Designing a minibinder for a Streptacidiphilus acyl carrier protein

Target, an acyl carrier protein from Streptacidiphilus: MHTAPWDQKFERTVRAALPYLEPDEPLLPATSLTDCGLDSMGMIQLTEVLERTYGVSFPPGTMPTTAFSSAGTLWGAVQTARVTQQLDAADGSGGRRSAGSAGGAAARAGHLAQPWLP

Starting minibinder: SERARRLDRRKEELKREYREIQRALREVEGASAAAREAAERRLERWLREADEFNRELEEYMRERFERPA

The predicted pose of the binder on its target:
């Protein structure tokens, strides 16, 4: 039996945003989220759900859309935010940042996955 | 966020309106020229509104996920 590197909350949350991932198909760290139907509106909503689910913040400009390249990269962004924000609370310092400033070209290409538009 | 919820509601409105327009276009087949023209004007307006929504969504994506200049 395969065990994911993430918990069931992450699994359910991400699957809900992936219309083309079959229920019996595994979500793997290398699984491309945009190939499974994640679009711009999905990224917005998924980010907000992850913030609420894990009690973390992704302020504007701190998480590039390349974080949504795969389930693994997205989980990494969540875990980085959790660790950084736990350290900030414990130490009182705010020195850690969770996301790079990678370009947004891949995210704009993800607009191809807006199936509701004619 | 409030802006994200507005975008989601607008998306659902556009999807619903598109289905209604497609149904109207089928229903006016063989109807008066005025009825067909009215349905076509609805579709043209919808296309402009969909384009506006896409622009707003792209702006939100840029602001949310890219660093400011």

Every structure and every change in binding described here was computed, not measured.

Step 1. K11V left the binder with about the same predicted strength. Lys11, in the binder's first helix, had rested against the target's Met41 and Trp116, and valine reached both as well. The pose shifted: the binder's Tyr18 moved from target Pro118 to Leu117, while its Trp46 picked up Gln114 and its Ala50 picked up Trp116. Much of a lysine is hydrocarbon, which may be why a small nonpolar residue could stand in for it. With nothing gained overall, the starting design remained the best design so far.

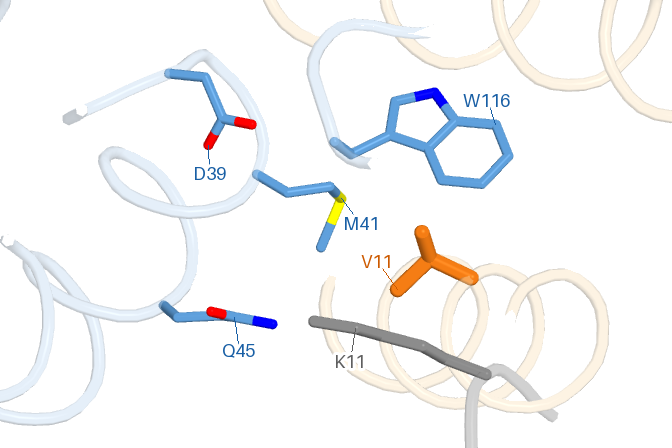
K11V with the old side chain in gray, the new one in orange, and target residues Asp39, Met41, Gln45 and Trp116 in blue. Throughout, dashed lines are the polar contacts of just the one model drawn; the text goes by what most predictions agree on, which may be fewer bonds.

Step 2. With D8N, predicted association with the target was less favorable than for the best design so far. Asp8, also in the first helix, had made a hydrogen bond to the target's Gln45. The variant could not be placed reliably, so the fate of that bond was unknown. Asparagine is nearly the same size as aspartate, but it is uncharged and swaps an accepting oxygen for a donating NH2 group, which suggested that the carboxylate itself mattered. Asp8 stayed.

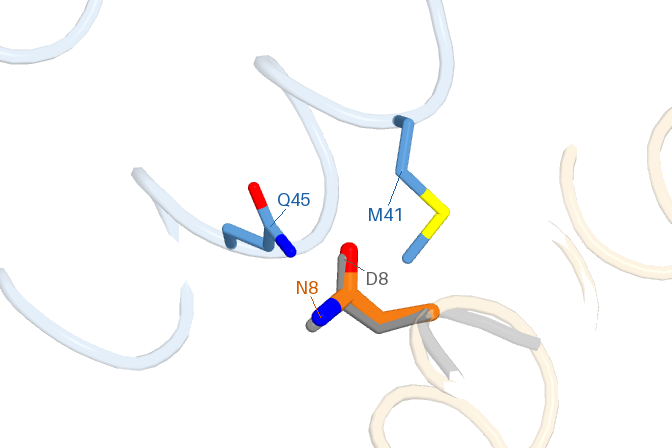
D8N near target Met41 and Gln45, with the variant laid onto the earlier design's pose.

Step 3. When the binder took on A50S, its modelled engagement with the target was essentially preserved. Ala50, in the second helix, had only grazed the target's Leu117. Serine added a hydrogen bond to target Gln114, and the binder's Tyr18 gained a contact with Leu117. A hydroxyl must give up water to bond with a protein partner, so the exchange may simply have broken even. The substitution was not kept.

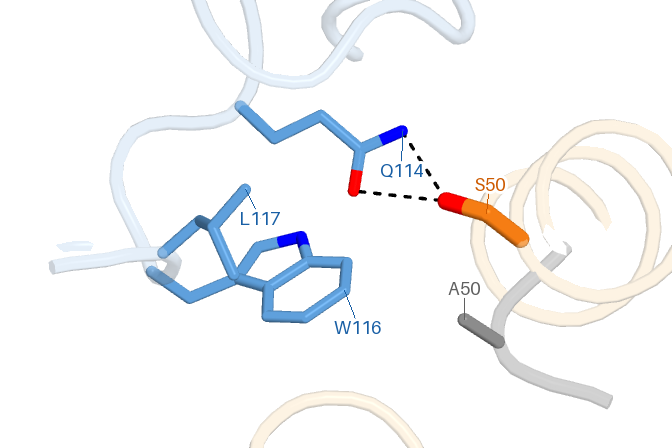
A50S beside target Gln114, Trp116 and Leu117.

Step 4. E66I rendered the binder more potent in the prediction. Glu66, in the loop after the second helix, had hardly reached the target's Gly61. Isoleucine lay along target Gly61, Thr62, Met63 and Pro64, and its backbone made hydrogen bonds to the backbones of Met63 and Thr65. As the pose shifted, the binder's Glu63 gained a backbone hydrogen bond with Gly61, while its Tyr18 lost Pro118 and its Arg64 lost a hydrogen bond to the backbone of Pro59. Isoleucine is nonpolar and favors an extended backbone, so it plausibly helped the binder's tail both cover this stretch of the target and pair with it. This became the best design so far.

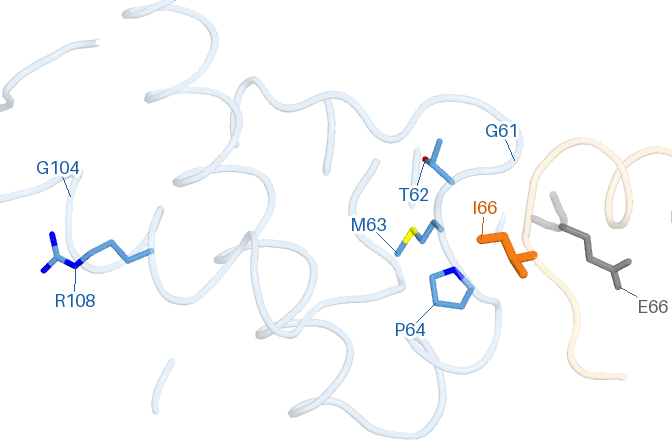
E66I with target Gly61, Thr62, Met63 and Pro64.

Step 5. Predicted binding after R64D was sharply reduced. Arg64, at the end of the second helix, had formed a salt bridge with the target's Glu51 and a hydrogen bond to the backbone of Phe58. It also leaned on target Pro60 and paired backbone to backbone with Gly61. No trustworthy pose emerged for the variant. Aspartate is much shorter, cannot donate a hydrogen bond from its charged side chain, and would bring a negative charge toward Glu51, any of which could have contributed. Arg64 was retained.

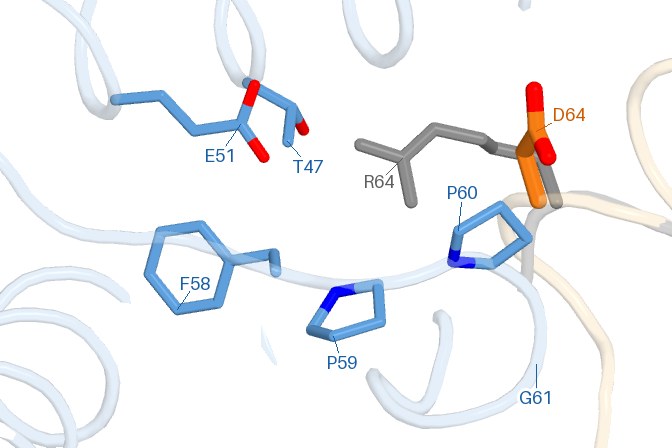
R64D near target Glu51, Phe58, Pro60 and Gly61, with the variant laid onto the earlier design's pose.

Step 6. A4P left the design a stronger binder, as computed. Ala4, near the start of the first helix, had only brushed the target's Met41, Ile44 and Glu48. Proline settled against Ile44, and the pose shifted. Proline disrupts the middle of a helix but is often comfortable in its first turn, where the backbone has no earlier turn to donate a hydrogen bond to. Its ring probably offered Ile44 more nonpolar surface than alanine's methyl group had. A4P joined E66I in the best design so far.

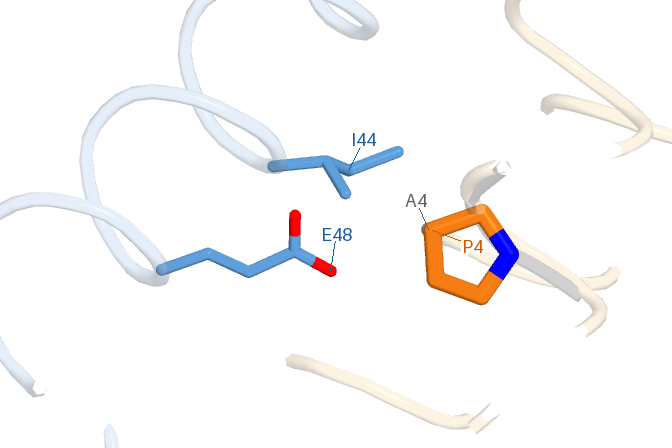
A4P beside target Ile44 and Glu48, with the old binder laid onto the new pose.

Step 7. For the binder carrying R55A, modelled association was on par with the best design so far. Neither arginine nor alanine at this position in the second helix made lasting contact with the target. Alanine also suits helices well, so the substitution probably disturbed little in either the fold or the interface. It was not carried forward.

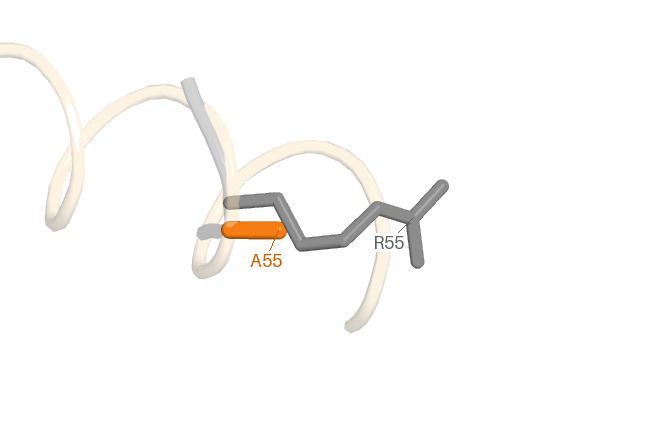
R55A, with no target residue close enough to be drawn.

Step 8. Once the binder took on L7Q, its predicted engagement was severely impaired. Leu7, in the first helix, had sat against the target's Met41, and glutamine still did, so the contacts alone did not explain the drop. One likely reason was that a polar amide makes a poor partner for methionine's greasy side chain, paying to shed water and getting little back. Touching the same residue need not mean interacting equally well. Leu7 was kept.

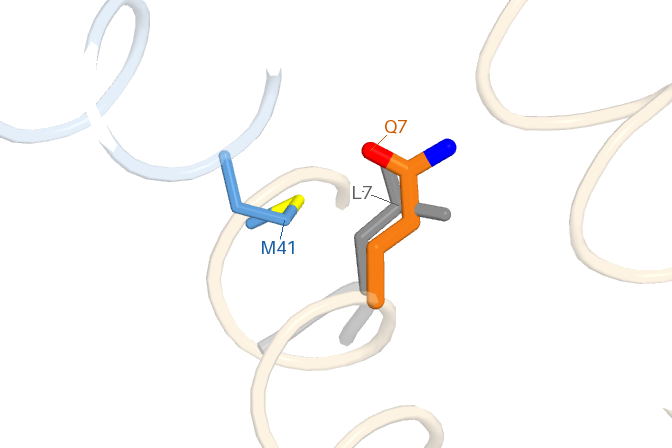
L7Q next to target Met41.

Step 9. D51L/R64I rendered the design far less potent in the model. The binder's Asp51, in the second helix, had no regular contact with the target, whereas its Arg64 held the salt bridge to target Glu51 and the hydrogen bond to Phe58's backbone. The variant's placement was too uncertain to interpret. Isoleucine can make neither of those side-chain interactions, so R64I was the likelier cause, in line with step 5, although a share for D51L could not be excluded. Both were dropped.

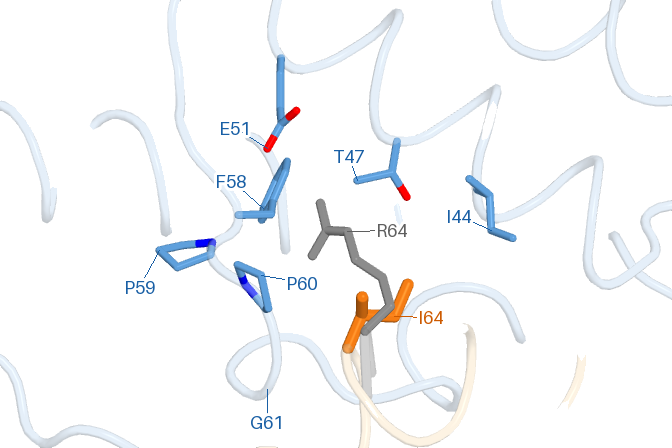
R64I near target Glu51, Phe58, Pro60 and Gly61, with the variant laid onto the earlier design's pose.

Step 10. Computed binding after Y60N fell steeply. The binder's Tyr60, in the second helix, had covered the target's Ile44, the same residue that Pro4 met from the first helix. The asparagine variant found no dependable pose. Trading a broad aromatic ring for a short polar group probably left Ile44 poorly covered, and asparagine's weak preference for helices may have added to the cost. Tyr60 remained.

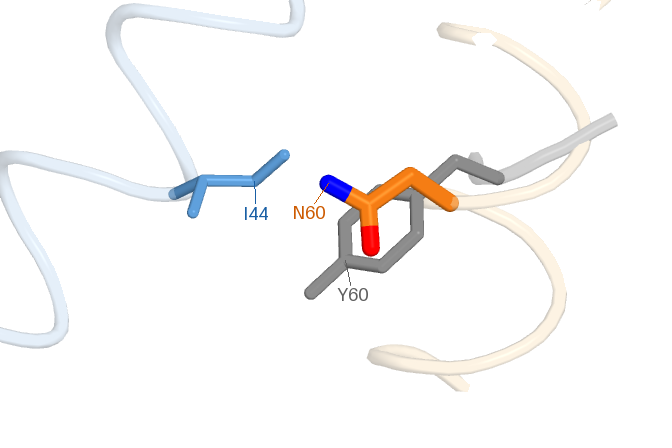
Y60N beside target Ile44.

Step 11. L57M/F65W left the binder much weaker in the prediction. Leu57, in the second helix, had touched the target's Ser40. Phe65, in the loop just beyond, had nestled among target Met43, Ile44, Met63, Thr65 and Phe68. The variant could not be positioned with confidence. Tryptophan may have been too bulky for that largely hydrophobic site, or the more flexible methionine may have fitted less well than leucine. Neither was tried alone, so the cause stayed open, and neither was kept.

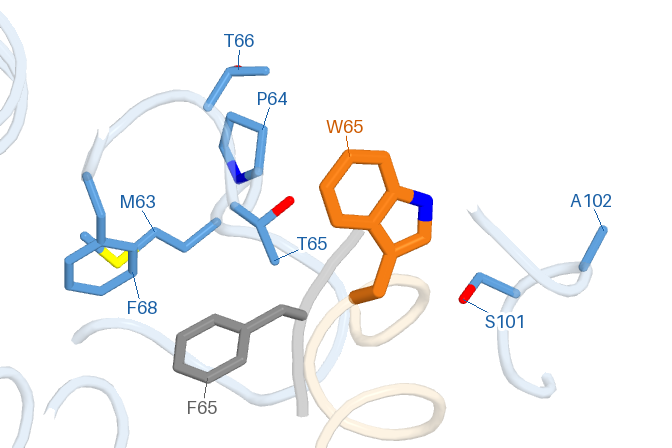
F65W near target Met63, Pro64, Thr65 and Phe68, with the variant laid onto the earlier design's pose.

Step 12. With E63W/R67M, predicted association was favored over the best design so far. At binder position 63, late in the second helix, tryptophan kept the backbone hydrogen bond that glutamate had made with target Gly61 and added a contact with Pro60. In the binder's tail, Arg67 had just skimmed target Thr65, and methionine lightly touched Thr65 and Leu112. The binder's Met61 also gained a contact with Leu112. Aromatic rings pack well against proline, making Trp63 an appealing explanation, but the gain could only be credited to the pair. Both entered the best design so far, alongside A4P and E66I.

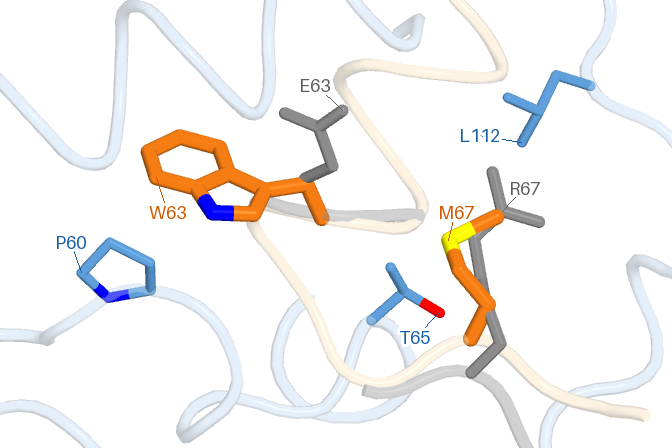
E63W/R67M with target Pro60, Thr65 and Leu112, the old binder laid onto the new pose.

Step 13. When the binder took on R64E, its computed engagement was badly impaired. Arginine had still been bonded to the target's Glu51 and the backbones of Phe58 and Gly61, and the glutamate variant yielded no credible pose. Glutamate reaches farther than the aspartate of step 5, but it too would face Glu51 with a like charge and have no donor for Phe58. Extra length apparently could not make up for that chemistry. The substitution was discarded.

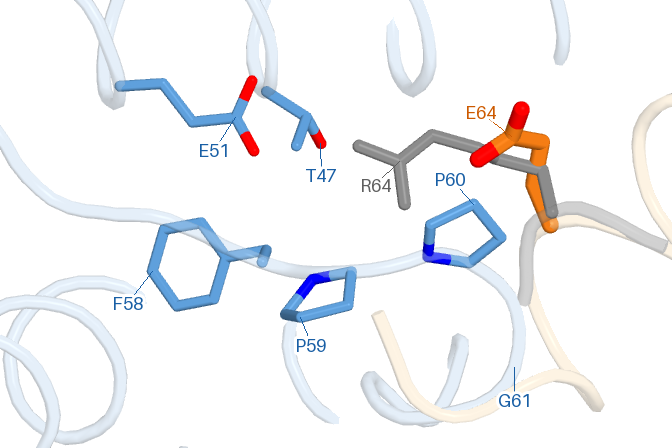
R64E near target Glu51, Phe58, Pro60 and Gly61, with the variant laid onto the earlier design's pose.

Step 14. R5Y/L14I rendered the binder less potent, as modelled. In the first helix, Arg5 had formed a salt bridge with the target's Glu48, and Leu14 had packed against Trp116. Neither replacement kept a consistent contact, although the binder's Pro4 now touched Glu48. Tyrosine lacks the charge for a salt bridge, and isoleucine branches closer to the backbone than leucine, which may have kept it from reaching Trp116. Either loss, or both, could have accounted for the result. The pair was not adopted.

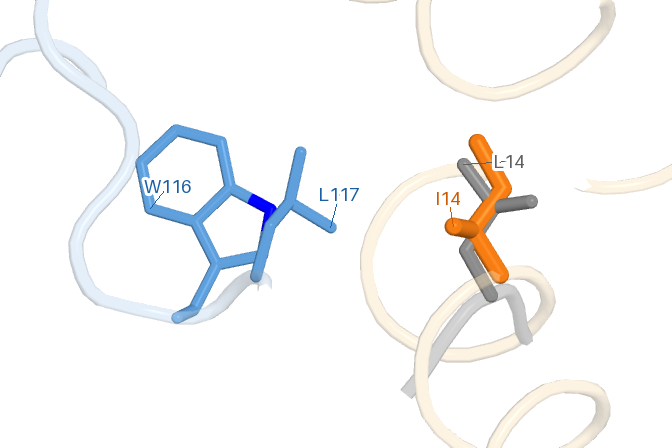
L14I beside target Trp116 and Leu117.

Step 15. Predicted binding after R64H was greatly reduced. Histidine kept the backbone hydrogen bond with target Gly61 and rested on Pro60, but the salt bridge to Glu51 and the hydrogen bond to Phe58 were gone. The pose shifted, and the binder's Asp8 lost its contact with target Met41. Histidine is shorter than arginine and mostly uncharged at neutral pH, so charge repulsion was evidently not needed for a large drop here. What all the replacements at position 64 lacked was arginine's long, positively charged, hydrogen-donating side chain. Arg64 stayed in place.

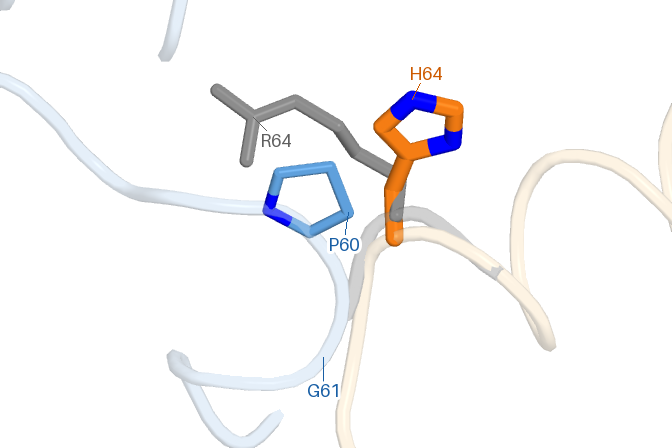
R64H with target Pro60 and Gly61, the old binder laid onto the new pose.

Step 16. N54H left the design an equally good binder by prediction. Asn54, in the second helix, had made only glancing contact with the target's Gln114 and Leu117. Histidine packed against Gln114, but the binder's Trp46 lost Pro118 and its Met61 lost Leu112. The gain and the losses may have cancelled, and the substitution was not kept.

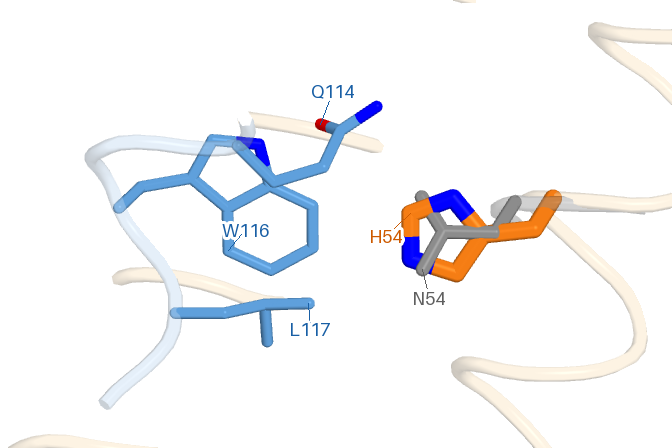
N54H beside target Gln114, Trp116 and Leu117.

The best design overall came from step 12 and carried A4P/E63W/E66I/R67M. It was predicted to bind far better than the starting design, and its interface was modelled with confidence.

Final minibinder: SERPRRLDRRKEELKREYREIQRALREVEGASAAAREAAERRLERWLREADEFNRELEEYMRWRFIMPA

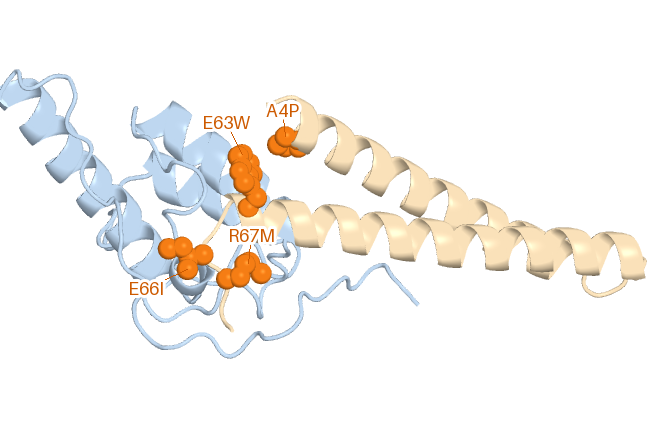
The whole final complex, with the target in pale blue, the binder in pale orange, and the side chains that differ from the start as orange spheres.

For this target, the predictions favor nonpolar cover over Met41 and Ile44: leucine at binder position 7 for the former, and proline at 4 and an aromatic tyrosine at 60 for the latter. They also favor arginine at 64, reaching target Glu51 and the backbone of Phe58, and aspartate at 8, facing Gln45. Along the target's stretch from Pro60 to Thr65, they favor backbone pairing backed by hydrophobic side chains, with isoleucine at binder position 66 and, as a pair, tryptophan at 63 and methionine at 67.

Other positions are worth preserving on less direct evidence. The binder's Phe65 filled a hydrophobic site, Leu57 met target Ser40 and Met41, Arg5 paired with Glu48, and Leu14 lay on Trp116, but each was only changed together with another residue. The binder's Lys15, Tyr18, Trp46 and Phe53 also packed along the target's Trp116 to Pro118, and its Met61 met Ser40, Ile44 and Leu112, though none of these was varied.

The predictions argue against polar amides at binder positions 7 and 60, giving up the carboxylate at 8, and acidic, shorter or uncharged side chains at 64. Positions 11, 50, 54 and 55 tolerated the substitutions tried, and new contacts with target Gln114 brought no predicted gain.